# Fitting an antibody to the surface of TusB

How can an antibody grip a surface where greasy side chains lie among charges and exposed backbone? Covering the former must not strand the latter without partners. That was the problem posed by the sulfurtransferase complex subunit TusB from Alteromonadaceae.

Target: MIVNITQSHLAPSQLAFLQLLNEDDIIIFRADGVYAYAELIKSLSKPNSLTLKEDCLARGINGAHSVTMSELIKLQQTHQQWITL

Starting antibody Fv: VH: EVQLQESGPSLVKPSQTLSLTCSVTGDSIKSGYRNWIRKFPGNKLEYMGYIMVADLAKYNPSLKSRISITRDTSKNQYYLQLNSVTTEDTATYYCARDYKSGENHYWGQGTTLTVSS VL: DVLMTQTPLSLPVSLGDQASISCRSSQSLEQFIYGSFLEWYLQKPGQSPKLLIYKIENRASGVPDRFSGSGSGTDFTLKISRVEAEDLGVYYCFQFTIFSATFGAGTKLELK

A model of the two together, with the target as the first chain:
Amino acid sequence: MIVNITQSHLAPSQLAFLQLLNEDDIIIFRADGVYAYAELIKSLSKPNSLTLKEDCLARGINGAHSVTMSELIKLQQTHQQWITL
Amino acid sequence: EVQLQESGPSLVKPSQTLSLTCSVTGDSIKSGYRNWIRKFPGNKLEYMGYIMVADLAKYNPSLKSRISITRDTSKNQYYLQLNSVTTEDTATYYCARDYKSGENHYWGQGTTLTVSS
Amino acid sequence: DVLMTQTPLSLPVSLGDQASISCRSSQSLEQFIYGSFLEWYLQKPGQSPKLLIYKIENRASGVPDRFSGSGSGTDFTLKISRVEAEDLGVYYCFQFTIFSATFGAGTKLELK
């Protein structure tokens, strides 16, 4: 499953949902969600937390494990479930 | 307990391809960031690149034309390939795993590889 | 692209001394609002590198409190309040950002 984070702030129920994800599930921080990355990474122990490189560059955010849009499209081909929070 | 172990040849001739294996136990390589780092004579460290979920790999730009990192999740192994080696590729090669929280950083023992005629 | 300049390259000490190691990046690591991913490693003779400090100032598990990290922008410092024999070896700063992942050249902490 791929979970898109596009908001700079998540509700407690959304944070609880992220904790239930598998080791193979991907959390991708996109758009304004890249602002949430630094805060969420402190408390979130999920290994596949990625940022969209284009959105980080546009906002001056350091997303150390970033992917390009073309790489994100490849991830979609290997993960059939895709949701946005 | 997580353990990483590098394996491969200790000697490679110039212009050949270097190939190394990282065997991982106590952890699944399906997730996280699976890194290669090398240490040159004189103690300089160089970050080479990593592989992650869906076989996405990122490489040091200085190596981009020569490096390939792959994995086999069924064997719980990941691999380094470095093409067209020169004597300047003589180094100790490490595989390493990091977790985003800055905890549970694990390194292999390292394997020394010499490039010589 | 981001160069990490580490000084000094060699630091001779007596046991019990305070030691200070500097690392300077060619670009600000704080120009991004979050995620200064500046780390410090120690490699003792015959061992693999071990993480000491992550995110500038956080000690890794099992690292004694005599180690402290600080800094911002382009300037970062590792301090050892009282050097012990087990602290000898080569210290590296390391950064990774969306631009690059690079080590400093290393600082050899050795007895006078």

All structures and binding changes here were computed, not observed. Numbering runs sequentially along each chain, and residues without a chain label are the target's. Each mutant was built from and compared with the incumbent, the best design so far.

## 1. Heavy-chain 31 and 33

Heavy-chain serine 31 to phenylalanine altered a contact with Glu23 and Pro47. Heavy-chain tyrosine 33 to leucine replaced a ring that lay against Leu50 and His65 and hydrogen-bonded to the Pro47 and Ser49 backbone. With both, the modelled complex seemed more loosely bound. No reliable pose emerged to explain why.

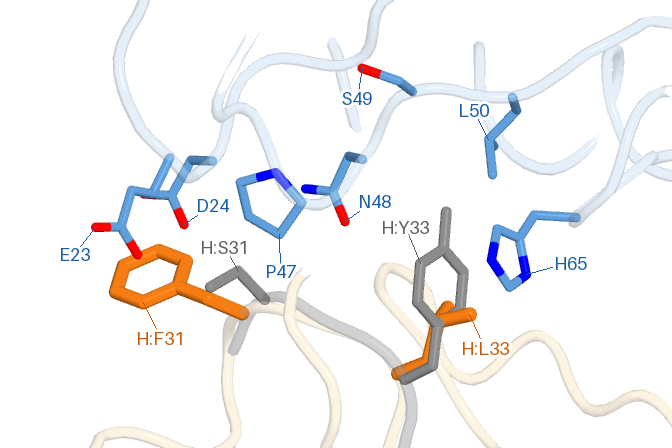
Heavy-chain serine 31 to phenylalanine and tyrosine 33 to leucine near Pro47, Leu50 and His65, with old side chains gray, new ones orange and target residues blue. These views use one predicted model apiece and draw its polar contacts as dashes; the text goes by what most predictions agree on, which may be fewer bonds.

## 2. Heavy-chain 33 and light-chain 99

Heavy-chain tyrosine 33 to glutamine accompanied light-chain phenylalanine 99 to valine, which shortened a side chain resting on Leu57. Predicted binding held about steady, and the incumbent stayed. The valine only grazed Leu57, while the glutamine touched and hydrogen-bonded to His65, perhaps offsetting the losses.

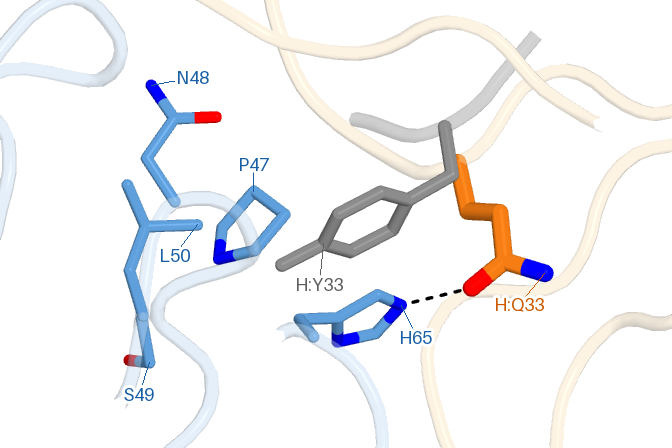
Heavy-chain tyrosine 33 to glutamine near Leu50 and His65.

## 3. Heavy-chain 30 and 56

Heavy-chain lysine 30 to aspartate reversed a charge that brushed Asp24, and heavy-chain leucine 56 to alanine trimmed a contact with Glu71 and Leu75. This mutant was predicted to bind far less tightly. Its pose was uncertain, but charge repulsion and lost hydrophobic contact were both plausible causes.

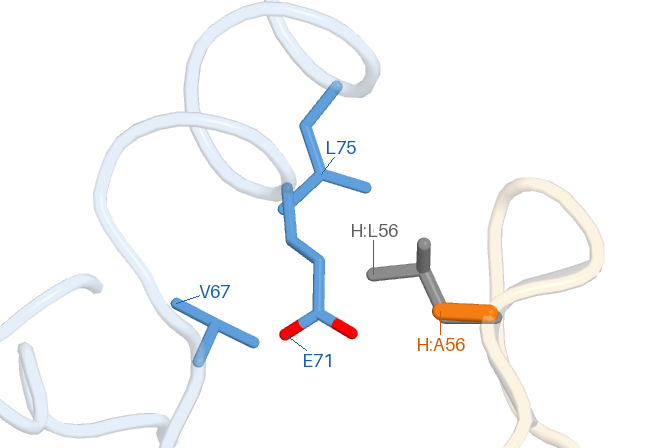
Heavy-chain leucine 56 to alanine, laid onto the earlier pose near Glu71 and Leu75.

## 4. Light-chain 32 and 98

Light-chain phenylalanine 32 to leucine changed a contact with Gly60 and Asn62. Light-chain isoleucine 98 to phenylalanine enlarged a residue that met Leu57 and Gly63 and hydrogen-bonded through its backbone to Asn62. The pair made predicted binding weaker. No dependable pose resulted, though the new ring may have crowded the target.

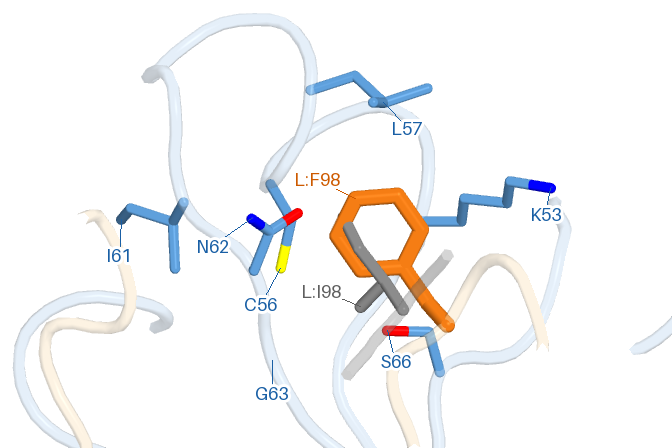
Light-chain isoleucine 98 to phenylalanine near Leu57, Asn62 and Gly63.

## 5. Heavy-chain 33 and light-chain 37

Heavy-chain tyrosine 33 to proline came with light-chain phenylalanine 37 to glutamine, replacing a ring on Asn62 and Ala64. Computed affinity was roughly preserved, so the incumbent remained. The proline kept contact with His65, while the glutamine scarcely reached the ring's former partners. Light-chain Tyr34 newly met Tyr35, possibly compensating.

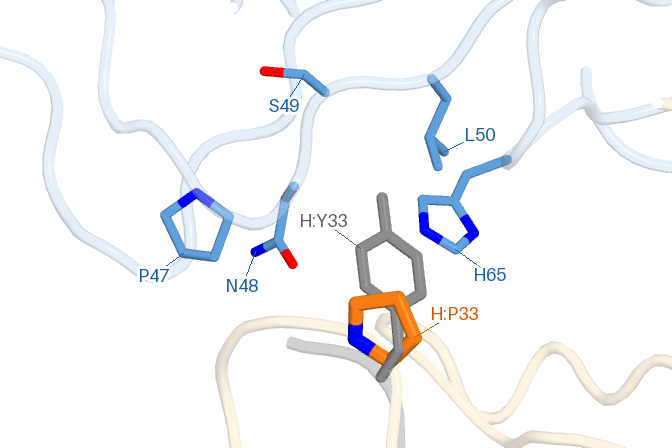
Heavy-chain tyrosine 33 to proline near Leu50 and His65.

## 6. Heavy-chain 32 and light-chain 98

Heavy-chain glycine 32 to serine added a side chain at the edge of Pro47 and Asn48, and light-chain isoleucine 98 to tryptophan added bulk beside Leu57 and Gly63. Afterward, predicted affinity was lower. The pose was unresolved, and either addition might have been too large.

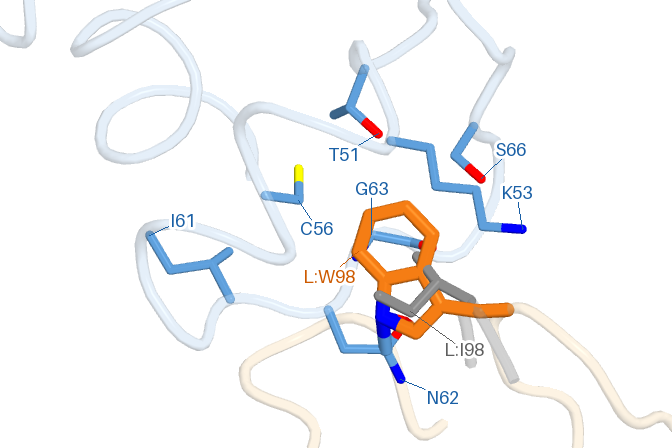
Light-chain isoleucine 98 to tryptophan near Cys56, Asn62 and Gly63.

## 7. Heavy-chain 33, light-chain 31 and 97

Heavy-chain tyrosine 33 to phenylalanine removed the hydroxyl near the target backbone. It was joined by light-chain glutamine 31 to glycine, on the fringe of Gly60, and light-chain threonine 97 to asparagine, against Asn62. The modelled complex seemed more tightly bound, and this mutant became the incumbent.

The ring still covered Leu50 and His65 without its hydrogen bonds, suggesting those were dispensable. The glycine and asparagine made only glancing contacts. Heavy-chain Met52 gained Val67, while heavy-chain Val53 lost Asn48. No single mutation could be credited.

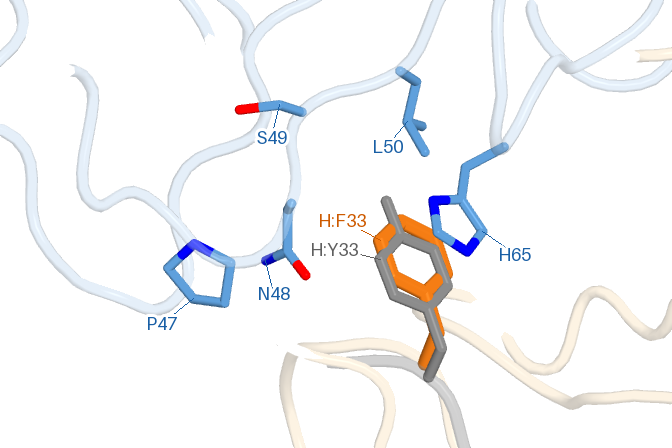
Heavy-chain tyrosine 33 to phenylalanine near Pro47, Ser49, Leu50 and His65.

## 8. Heavy-chain 56 and light-chain 36

Heavy-chain leucine 56 to glycine removed a side chain lying on Glu71, Lys74 and Leu75. Light-chain serine 36 to asparagine changed a residue with no stable contact. The prediction was much looser binding, without a trustworthy pose. Uncovering the target's helix seemed the likelier cause.

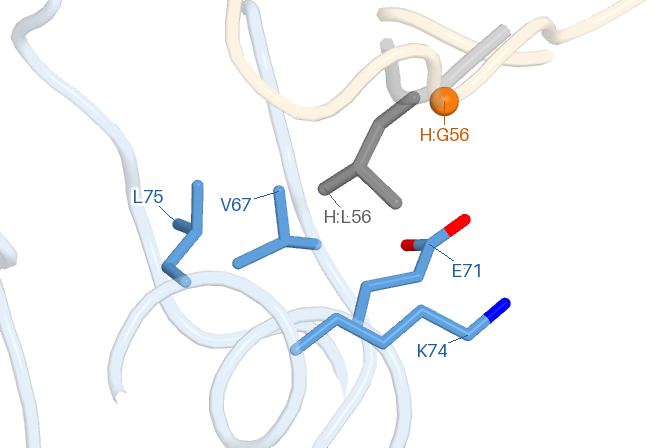
Heavy-chain leucine 56 to glycine near Glu71, Lys74 and Leu75.

## 9. Heavy-chain 33 and light-chain 34

Heavy-chain phenylalanine 33 to leucine and light-chain tyrosine 34 to leucine replaced rings on Leu50 and His65, and on Ala38, respectively. The mutant was expected to bind much less tightly. No pose was credible, but branched leucine may have fitted poorly where flat rings had lain.

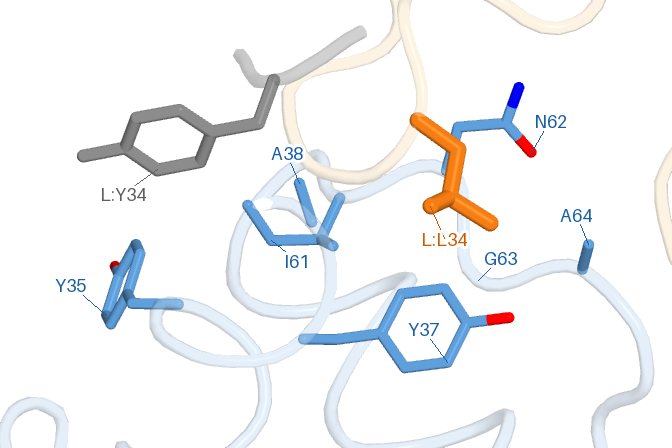
Light-chain tyrosine 34 to leucine, laid onto the earlier pose near Tyr35 and Ala38.

## 10. Heavy-chain 32 and 33

Heavy-chain glycine 32 to aspartate charged a residue whose backbone hydrogen-bonded to Asn48, while heavy-chain phenylalanine 33 to leucine again removed the ring on Leu50 and His65. Together they made computed binding far weaker, leaving the pose in doubt. Every mutant with this leucine had lost ground, although it was never tested alone.

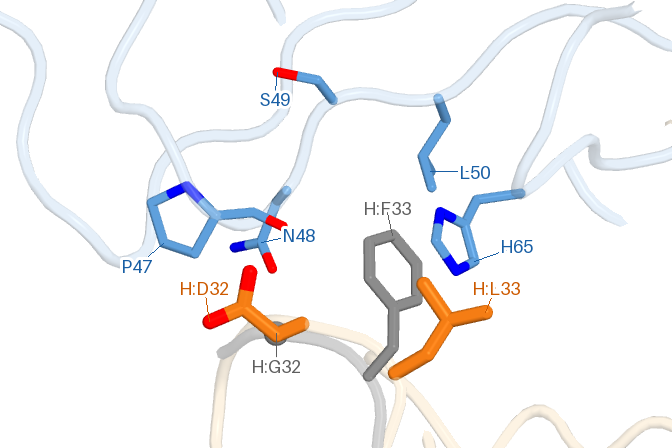
Heavy-chain glycine 32 to aspartate and phenylalanine 33 to leucine, laid onto the earlier pose near Asn48, Leu50 and His65.

## 11. Heavy-chain 33 and light-chain 97

Heavy-chain phenylalanine 33 to tyrosine restored the hydroxyl beside Leu50 and His65, and light-chain asparagine 97 to arginine lengthened a residue skimming Asn62. Predicted affinity fell sharply, and no firm pose emerged. Since the starting design had accommodated tyrosine, the bulky, charged arginine was the stronger suspect.

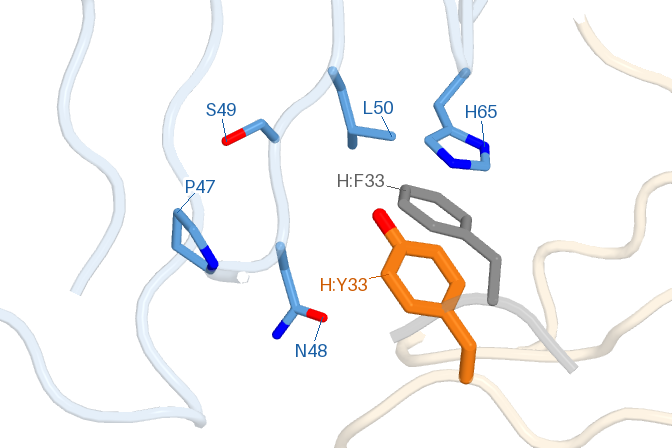
Heavy-chain phenylalanine 33 to tyrosine near Leu50 and His65.

## 12. Heavy-chain 53 and 56

Heavy-chain valine 53 to serine and leucine 56 to asparagine put polar groups in place of hydrocarbon that touched Ile26 and the Glu71, Lys74 and Leu75 patch, respectively. Modelled affinity was much lower. The pose was unreliable, but polar groups would probably have covered these greasy surfaces poorly.

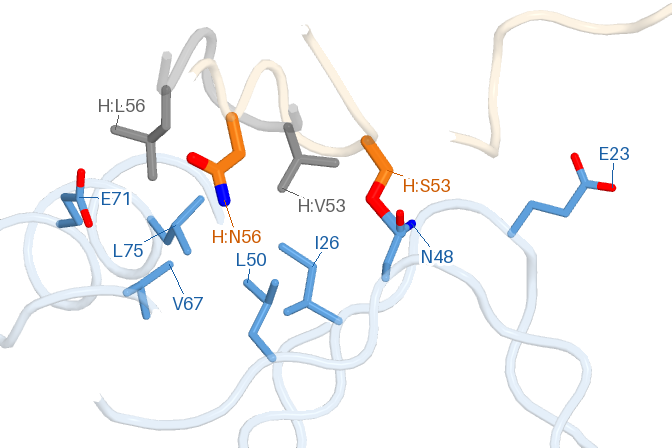
Heavy-chain valine 53 to serine and leucine 56 to asparagine near Ile26, Glu71 and Leu75.

## 13. Light-chain 33 and 34

Light-chain isoleucine 33 to aspartate changed a residue bonded backbone to backbone with Gly60, and light-chain tyrosine 34 to serine removed the ring on Ala38. The modelled complex seemed more tightly bound, making this mutant the incumbent.

The aspartate took over Ala38, and the serine kept no stable contact. Light-chain Phe32 moved from Gly60 and Asn62 to Tyr35, light-chain Phe37 traded Asn62 for Gly63, and heavy-chain Val53 regained Asn48. The benefit may have come from the loop resettling.

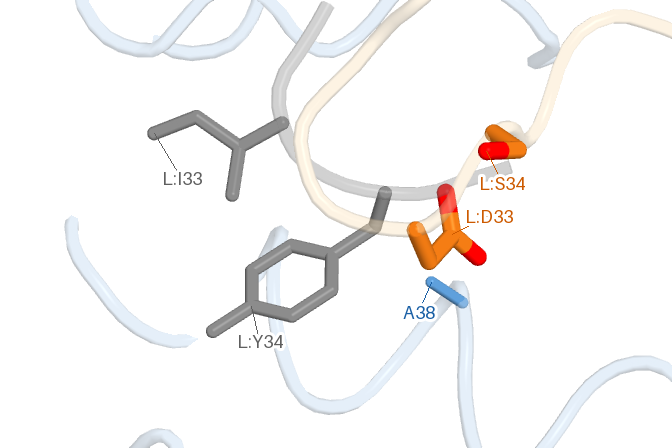
Light-chain isoleucine 33 to aspartate and tyrosine 34 to serine near Ala38, with the old binder laid onto the new pose.

## 14. Light-chain 30 and 96

Light-chain glutamate 30 to serine altered a residue whose backbone hydrogen-bonded to Asn62, and light-chain phenylalanine 96 to methionine replaced a ring on His65. The prediction was much tighter binding, and both mutations entered the incumbent.

The methionine reached Ala64 as well as His65. The serine only brushed Asn62, but light-chain Leu29 took over the backbone hydrogen bond. Light-chain Phe32 exchanged Ile61 for Gly60 and light-chain Phe37 gained Ala38, while light-chain Ile98 lost Ala64 and heavy-chain Val53 lost Asn48. Flexible methionine perhaps allowed a closer fit, though neither mutation was isolated.

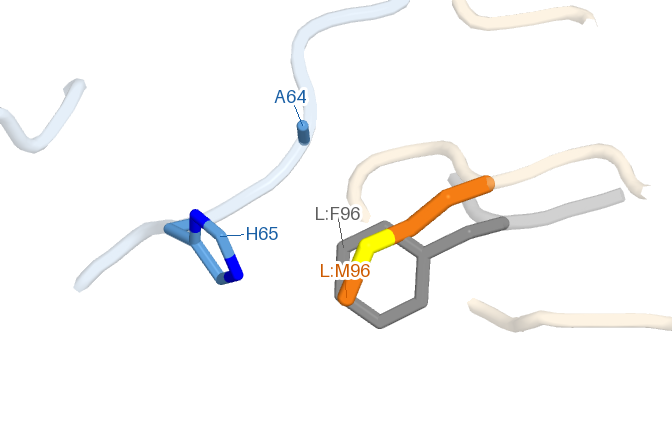
Light-chain phenylalanine 96 to methionine near Ala64 and His65.

## 15. Heavy-chain 104 and light-chain 31

Heavy-chain asparagine 104 to serine and light-chain glycine 31 to glutamate changed residues that grazed Ser45, and Gly60 and Asn62, respectively. This mutant was predicted to bind less tightly.

Neither new residue held a contact. Light-chain Asp33 gained Asn62, but light-chain Leu29 lost its hydrogen bond there, heavy-chain Tyr99 left Pro47 and heavy-chain Lys100 left His65. Replacing glycine may have disturbed the loop's shape.

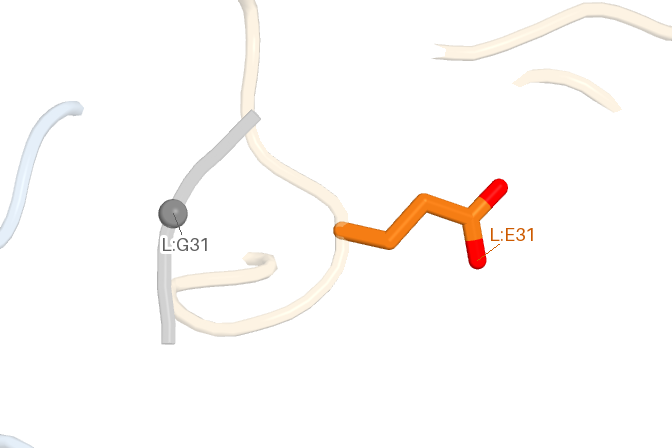
Light-chain glycine 31 to glutamate, with the old binder laid onto the new pose and no target residue close enough to draw.

## 16. Heavy-chain 31 and 103

Heavy-chain serine 31 to aspartate charged a residue resting on Pro47, and heavy-chain glutamate 103 to glycine changed one without a stable contact. The pair made predicted binding far weaker. The antibody adopted a different pose, with neither residue engaged. Repulsion from Glu23 was one possible cause, and a floppier loop another.

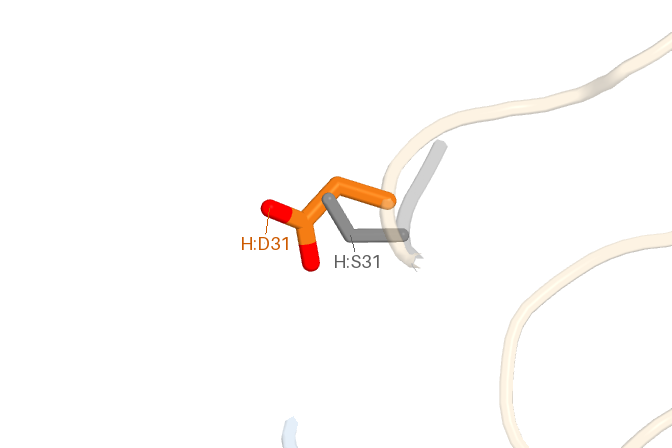
Heavy-chain serine 31 to aspartate, with the old binder laid onto the new pose and no target residue close enough to draw.

## What the site favored

The best design was mutant 14, which carried the mutations of mutants 7 and 13 along with its own. It was predicted to bind far better than the start, with a confidently modelled interface.

Final design: VH: EVQLQESGPSLVKPSQTLSLTCSVTGDSIKSGFRNWIRKFPGNKLEYMGYIMVADLAKYNPSLKSRISITRDTSKNQYYLQLNSVTTEDTATYYCARDYKSGENHYWGQGTTLTVSS VL: DVLMTQTPLSLPVSLGDQASISCRSSQSLSGFDSGSFLEWYLQKPGQSPKLLIYKIENRASGVPDRFSGSGSGTDFTLKISRVEAEDLGVYYCFQMNIFSATFGAGTKLELK

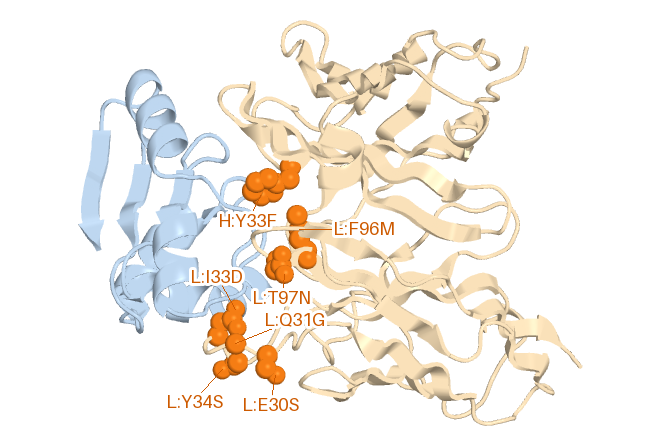
The final complex, with the target pale blue, the binder pale orange and side chains differing from the start as orange spheres.

Although mutations were always tested in combination, the predictions favored hydrophobic cover anchored by backbone hydrogen bonds. Heavy-chain Phe33 and Met52 covered Leu50, heavy-chain Val53 met Ile26, and heavy-chain Leu56 lay on Leu75, with heavy-chain Lys58 forming a salt bridge to Glu71. Heavy-chain 33 also tolerated glutamine and proline, both still touching His65.

In the light chain, the predictions favored flexible Met96 on Ala64 and His65, aliphatic Ile98 on Leu57, and small or polar residues at 30, 31, 33 and 34. These accompanied light-chain Phe32 and Phe37 resting on the target's helix around Tyr35 and Ala38. The backbones of light-chain Leu29 and Ile98 held Asn62, and that of heavy-chain Gly32 held Asn48.

The predictions argued against small or polar residues at heavy-chain 56, leucine at heavy-chain 33, aromatic bulk at light-chain 98 and arginine at light-chain 97. They also disfavored added negative charge at heavy-chain 30 to 32, near Glu23 and Asp24, where heavy-chain Asp27 already sat close to a like charge.